Student: A phenylalanine sits exposed on a helix of this target, GTP cyclohydrolase from Hyphomicrobiales, with acidic residues nearby.

The target sequence is: MIVISLTYVQPMEEVEKHFDGHIEWLNRHYQAGDFVASGRKVPRTGGVILSHGTIEEVEAICREDPFVAEGVATFELTEVDFSRTLPALEGLKG

The starting minibinder, 86 residues long, is: SNPRNARFYLVKAREAIPIIREKLKEFQEKEAPVDTMVDVLTILIGYKKIIREILEETGSEEAKEILEKLKEISRGFIELFWDKIA

Structure prediction before any mutation:
Amino acid sequence: MIVISLTYVQPMEEVEKHFDGHIEWLNRHYQAGDFVASGRKVPRTGGVILSHGTIEEVEAICREDPFVAEGVATFELTEVDFSRTLPALEGLKG
Amino acid sequence: SNPRNARFYLVKAREAIPIIREKLKEFQEKEAPVDTMVDVLTILIGYKKIIREILEETGSEEAKEILEKLKEISRGFIELFWDKIA
């Protein structure tokens, strides 16, 4: 599993210009089965996405995000090998 | 874009506006599942793209009017989602 950490680097007025494209990008990768879960950071400095794929595949996916492509967010990737989960979350394991 | 297909989508978008506007009002008044709100937002985004293309290709005043209504509803969704999604 790959943890995607998105961080806003522009004012919200600039981020909002790319809102539609970001939603479409999220929808596309959820539909493809790449994204498993996502949400906003607390405090709201960006977002987190949990994704299937290799580090290289997910890096390419993140560069398609209009937030990243238009320079309103940066991303950081962490690969996680989940060795223990609750029974309902066995799908997180590698 | 085909002009006859343009009229079809103008009619479809005009018919969808009151439905999407009512859904936005419901979401503003009551907590709804995020996936349900995203489904409606996705439909709205689709209409904005197609009507924008028609406006750019034809200069239609009807397309301009519809697009402005869709944008108004979109601002409502952005405000609603600002605190809920990434």

How do they meet?

Tutor: That residue is the target's F19. The binder's second helix lies against target F19, D20, I23, E24 and N27, while its third helix and tail reach from F19 toward target M12, E16, G39, R40 and R44. Every structure and every verdict on binding here comes from computation, not measurement.

Student: Take V to A at position 38, in the binder's second helix, where valine grazes target N27. Is that affinity-enhancing, affinity-reducing or affinity-neutral?

Tutor: Affinity-reducing, by prediction, so the starting design remains the parent, the one we build on. Alanine still grazes N27, and binder A86 gains contact with target G47. The contacts don't explain the loss.

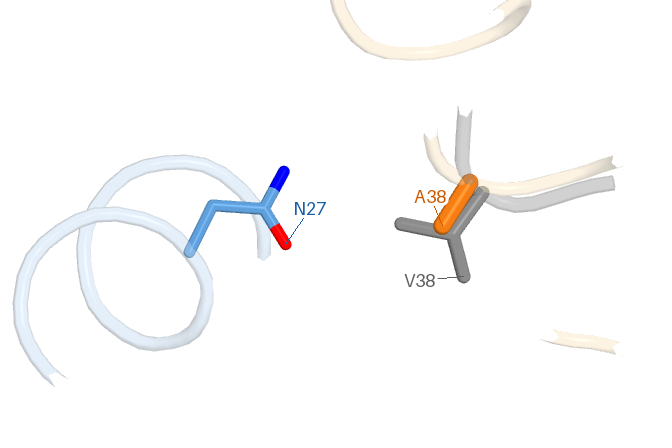
V to A at binder position 38 beside target N27, with the old side chain gray, the new one orange and target residues blue. Dashes in these pictures mark polar contacts in a single prediction; the text goes by what most predictions agree on, which may be fewer bonds.

Student: In the binder's tail, A86 rests on target G39. Suppose someone swaps A to V at position 86. Is that an upgrade for binding?

Tutor: No, more of a wash in the predictions, so alanine stays. Valine only brushes target S38, G39 and R40, and binder W82 loses its packing on target E16. The extra bulk seems to buy no closer fit.

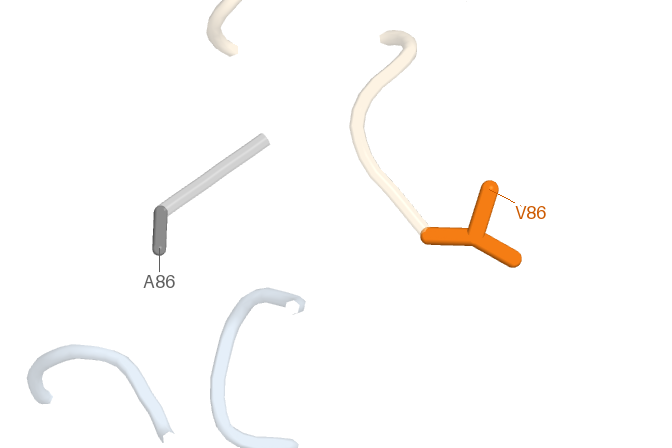
A to V at position 86, with the old binder laid onto the new pose and no target residue near enough to draw.

Student: Binder L41, in the second helix, lies against target F19 and I23. Would the design with L to S at position 41 bind less well than the parent?

Tutor: Yes, it is predicted to bind less well. Serine makes no lasting target contact, and binder W82 loses target E16, although binder A86 picks up target G47. A small polar side chain probably leaves the hydrophobic patch uncovered.

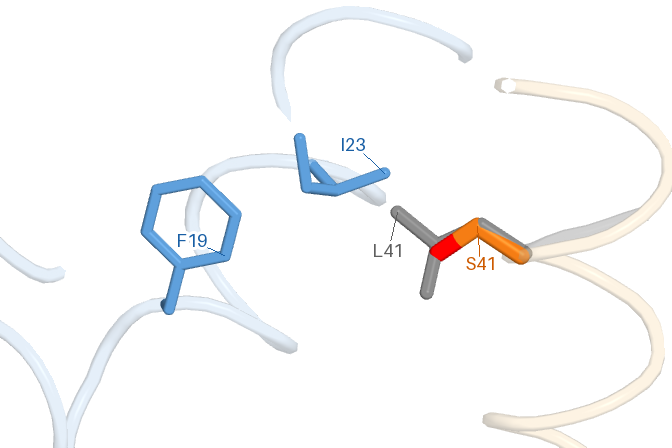
L to S at position 41, with target F19 and I23.

Student: Binder F81, in the third helix, also leans on target F19. Should F to R at position 81 be avoided?

Tutor: Yes, predicted binding drops sharply. The design has no reliable placement on the target, so its contacts can't be read. A charged group is plausibly a poor replacement for a nonpolar one here.

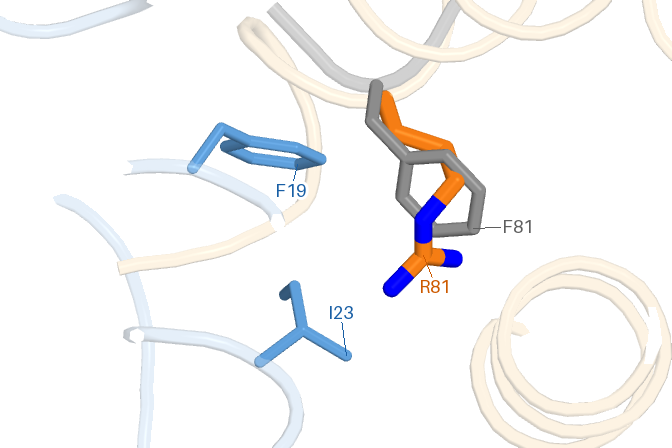
F to R at position 81, with target F19 and I23.

Student: Binder K49, in the second helix, forms a salt bridge with target E24. Does K to Y at position 49 make this a weaker binder?

Tutor: Yes, weaker as modelled. Tyrosine finds no steady partner, and binder W82 loses its packing on target E16. The likely cost is the charge pair, which a neutral ring cannot supply.

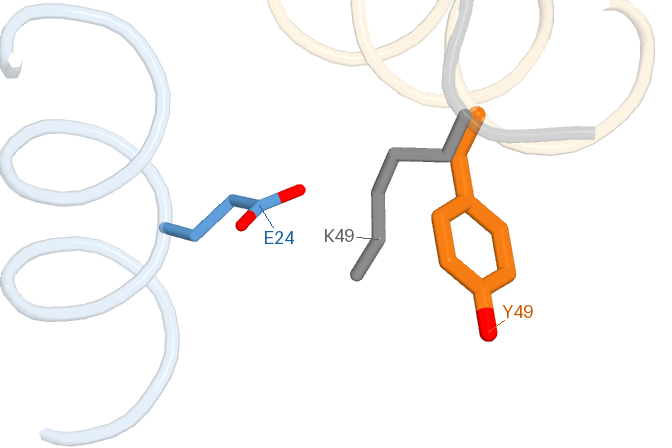
K to Y at position 49, with target E24.

Student: On the same helix, binder I45 nestles among target D20, I23 and E24. How would you categorise I to L at position 45?

Tutor: As strongly affinity-reducing in the prediction, with no dependable bound arrangement. Leucine has the same size but branches farther from the backbone, so this spot may need isoleucine's shape as well as its hydrophobicity.

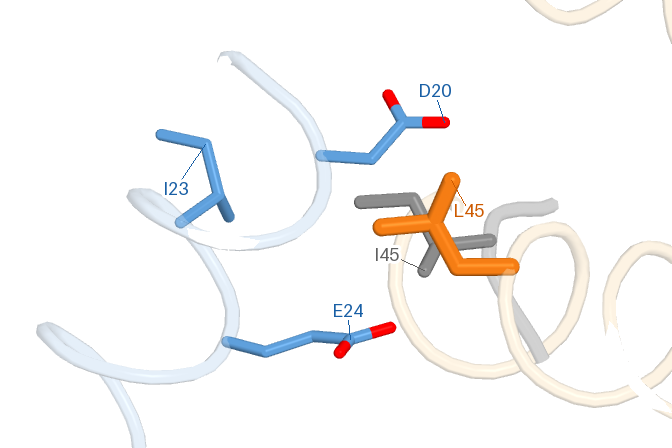
I to L at position 45, with target D20, I23 and E24.

Student: Back to binder A86, against target G39. Would A to K at position 86 be an upgrade?

Tutor: No, a large predicted downgrade, and the binder's placement becomes uncertain. Since valine is tolerated, lysine's length or charge may be the trouble, on a target strand that already carries the positive R40.

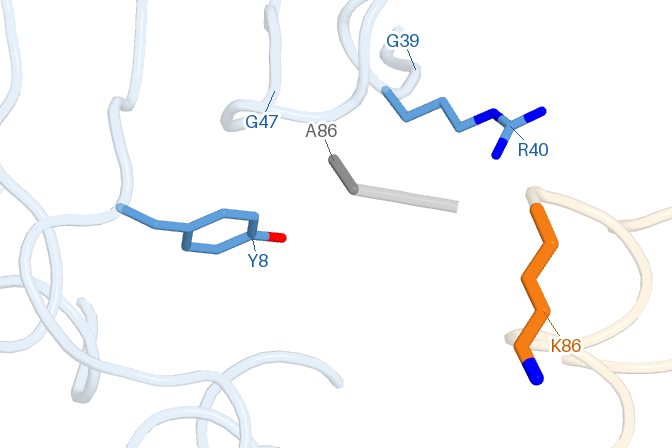
A to K at position 86, with the variant laid onto the earlier design's pose beside target Y8, G39, R40 and G47.

Student: Binder T42, in the second helix, hydrogen-bonds to target N27. Would T to S at position 42 bind less well than the parent?

Tutor: No, it is expected to bind about as well, and the parent stays. Serine keeps the hydrogen bond, which suggests that threonine's methyl group adds little.

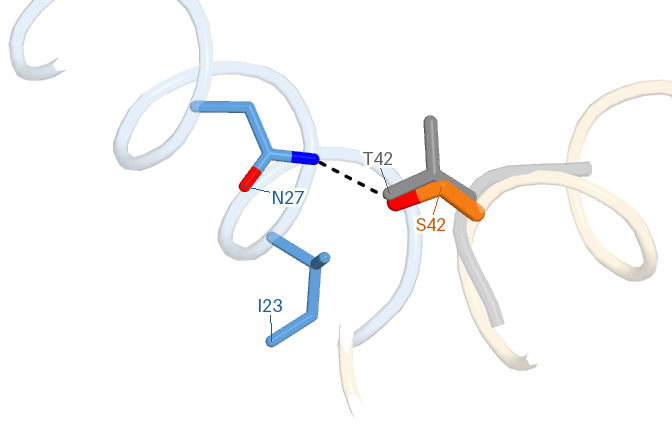
T to S at position 42, with target I23 and N27.

Student: And T to I at position 42, replacing that same partner of target N27? Should it be avoided?

Tutor: No, it boosts predicted binding, and this design becomes the parent. Isoleucine gives up the hydrogen bond and packs against target E24 and N27. Even polar side chains have carbon stems, and covering those may be worth more than a hydrogen bond that water could also provide.

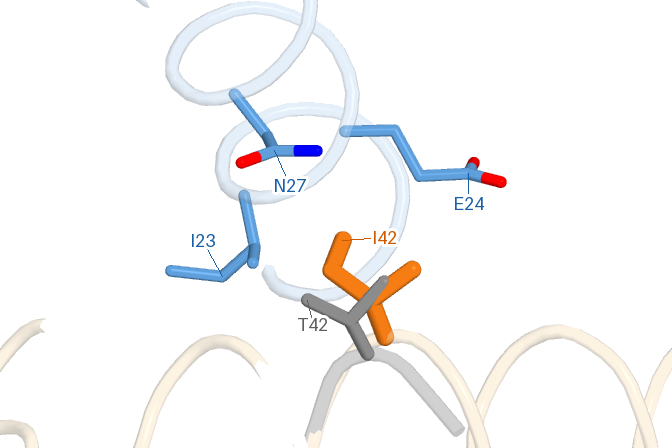
T to I at position 42, with target I23, E24 and N27.

Student: Binder M37, in the second helix, has no consistent target contact. Does M to Q at position 37 weaken the binder?

Tutor: No, computed binding is essentially unchanged, so methionine stays. Glutamine doesn't engage the target either. Binder W82 gains packing on target F19 and F67 and a backbone hydrogen bond to target R40, without evident benefit.

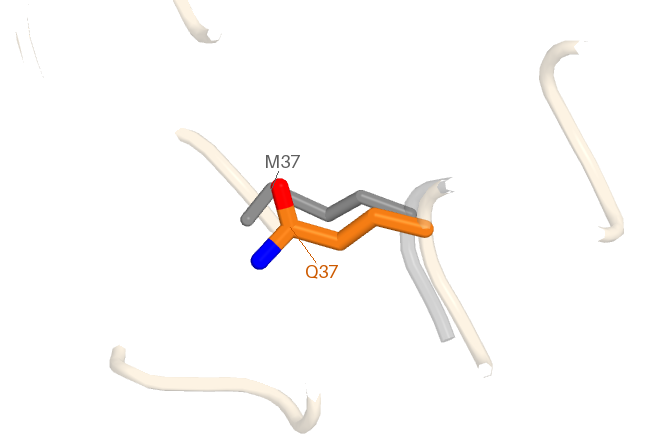
M to Q at position 37, with no target residue near enough to draw.

Student: Binder F81 still rests on target F19. Which category fits F to P at position 81?

Tutor: Affinity-reducing, by a wide predicted margin. No trustworthy pose emerges. Proline removes the aromatic ring and lacks the backbone hydrogen that a helix uses, so it probably distorts the third helix right beside binder W82.

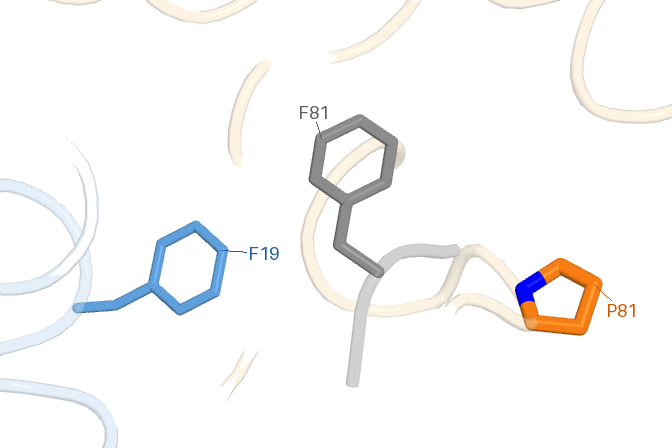
F to P at position 81, with the variant laid onto the earlier design's pose beside target F19.

Student: In this parent, the binder's tail residue D83 lightly touches target R40 and R44. Suppose we swap D to Y at position 83. Is that an upgrade?

Tutor: No, the prediction is a wash, and aspartate stays. Tyrosine lies against target M12 and R44, with a backbone hydrogen bond to R40. Binder W82 gains target F19 and F67 but loses E16. Added contacts evidently need not improve a design.

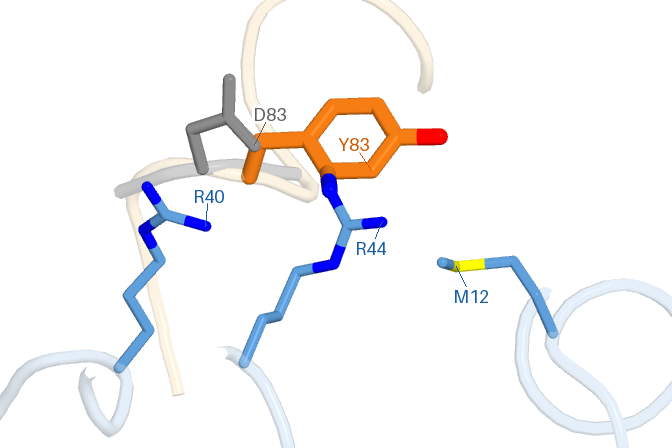
D to Y at position 83, with target M12, R40 and R44.

Student: Binder I78, in the third helix, sits against target E16 and F19. Would I to V at position 78 bind less well than the parent?

Tutor: No, about as well by prediction, and the mutation isn't kept. Valine reaches the same residues, though binder W82 loses its packing on target E16. The shorter branched side chain seems sufficient.

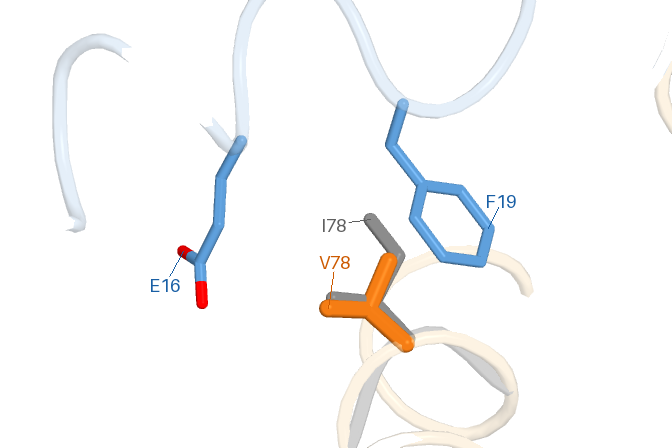
I to V at position 78, with target E16 and F19.

Student: Should F to L at position 81 be avoided, where the binder's ring meets target F19?

Tutor: No, modelled binding improves, and L81 joins I42 in the parent. Leucine only skims F19, while binder W82 now packs against that ring and binder I78 loses target E16. Perhaps a smaller hydrophobic residue lets the tryptophan settle in, without arginine's charge or proline's backbone strain. That is tentative, since W82 also reaches F19 in designs that show no gain.

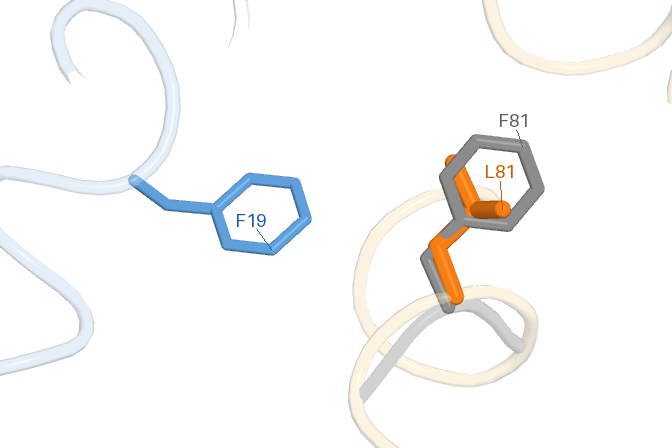
F to L at position 81, with target F19.

Student: Binder W82, at the end of the third helix, now touches target M12, V15, E16, F19 and R44, with a backbone hydrogen bond to R44. Does W to D at position 82 make a weaker binder?

Tutor: Yes, a weaker one is predicted. Aspartate makes a salt bridge with target R44 and backbone hydrogen bonds to R40 and R44, but it sits near the like-charged E16. Binder D83 loses its own salt bridge to R44, while binder I78 regains E16. The polar contacts probably can't repay the loss of tryptophan's broad nonpolar surface.

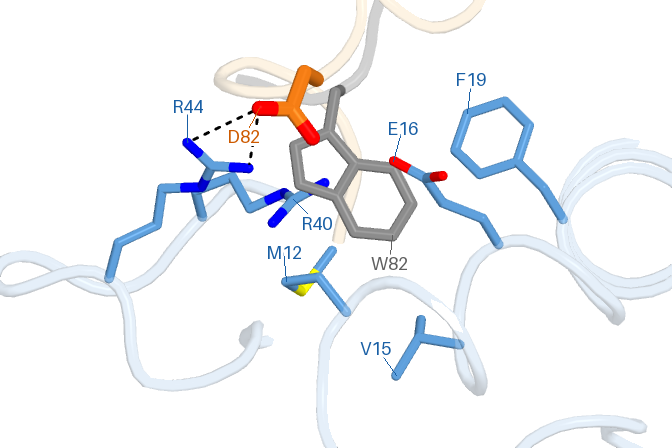
W to D at position 82, with target M12, V15, E16, F19, R40 and R44.

Student: In the current parent, binder L41 contacts target I23. How would you categorise L to Y at position 41?

Tutor: Affinity-enhancing, as computed, so Y41 is carried forward. Tyrosine packs against target F19 and D20 and hydrogen-bonds to D20, and binder L81 closes in on F19. The ring likely supplies the coverage that serine lacks, while holding a hydroxyl within reach of the acid.

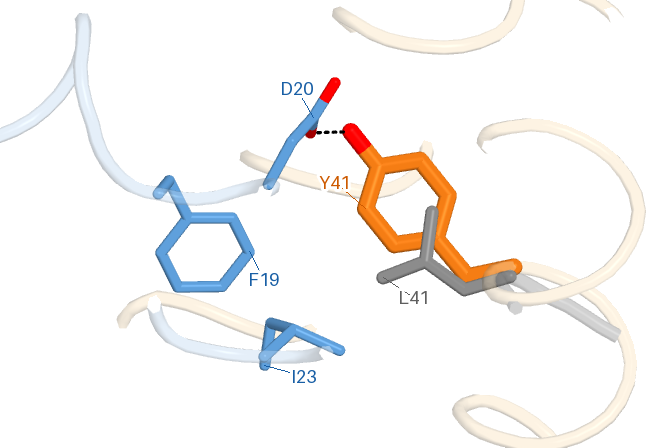
L to Y at position 41, with target F19, D20 and I23.

Student: Binder S60 is in a loop and makes no regular target contact. Would S to D at position 60 be an upgrade?

Tutor: No, more of a wash as modelled, so serine stays. Aspartate has no target partner either, and its charge is presumably too remote to matter.

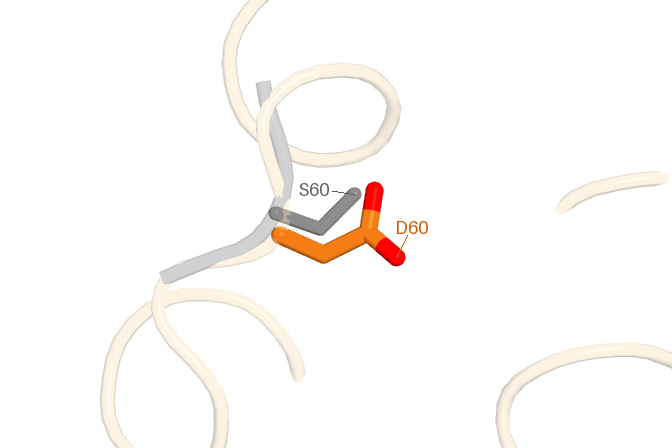
S to D at position 60, with no target residue near enough to draw.

Student: Binder A32, in another loop, also stays clear of the target. Would A to P at position 32 bind less well than the parent?

Tutor: No, predicted binding is about the same, and the parent is retained. Proline makes no stable target contact. A loop outside the interface probably accommodates it more easily than a contacting helix does.

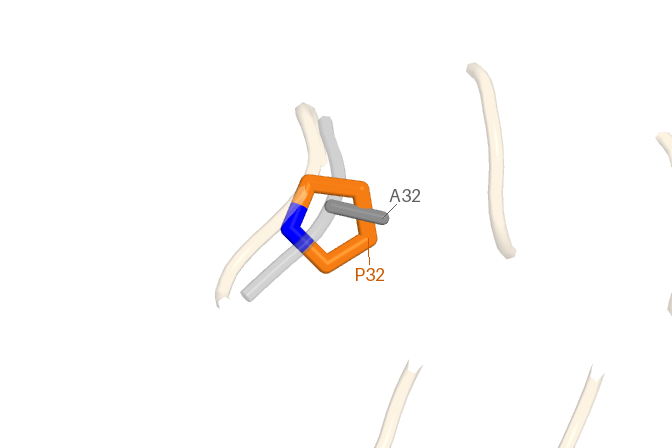
A to P at position 32, with no target residue near enough to draw.

Student: Which design comes out best overall?

Tutor: The one combining T to I at position 42, F to L at position 81 and L to Y at position 41. It is predicted to bind far better than the starting design, with a confidently modelled interface.

Its sequence is: SNPRNARFYLVKAREAIPIIREKLKEFQEKEAPVDTMVDVYIILIGYKKIIREILEETGSEEAKEILEKLKEISRGFIELLWDKIA

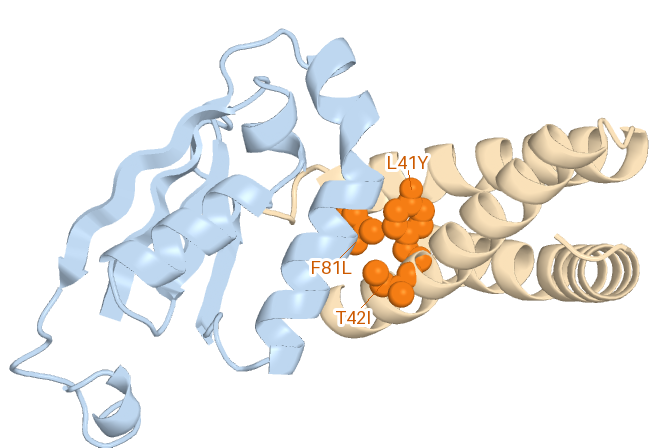
The whole final complex, with the target pale blue, the binder pale orange and the side chains that differ from the start as orange spheres.

Student: So what does this target want from a binder?

Tutor: The predictions favor hydrophobic cover over target F19 and I23, with polar partners for the neighbouring acids. On the binder's second helix, that means tyrosine at 41 to meet target F19 and D20, and isoleucines at 42 and 45 against target I23 and E24. Binder K48 and K49 pair with target D20 and E24, though of these lysines only K49 is tested by a mutation. Valine is preferred to alanine at 38.

On the binder's third helix, they favor isoleucine or valine at 78, leucine over phenylalanine at 81, and tryptophan at 82 spanning target M12, V15, E16, F19 and R44. In the tail, binder D83 meets target R40 and R44, though tyrosine serves about equally. Binder I85 covers target F19 and I23, and a small residue at 86 fits by target G39.

They argue most strongly against arginine or proline at binder position 81, leucine at 45 and lysine at 86. They also disfavor serine at 41, tyrosine at 49 and aspartate at 82, each of which gives up hydrophobic packing or a charge pair.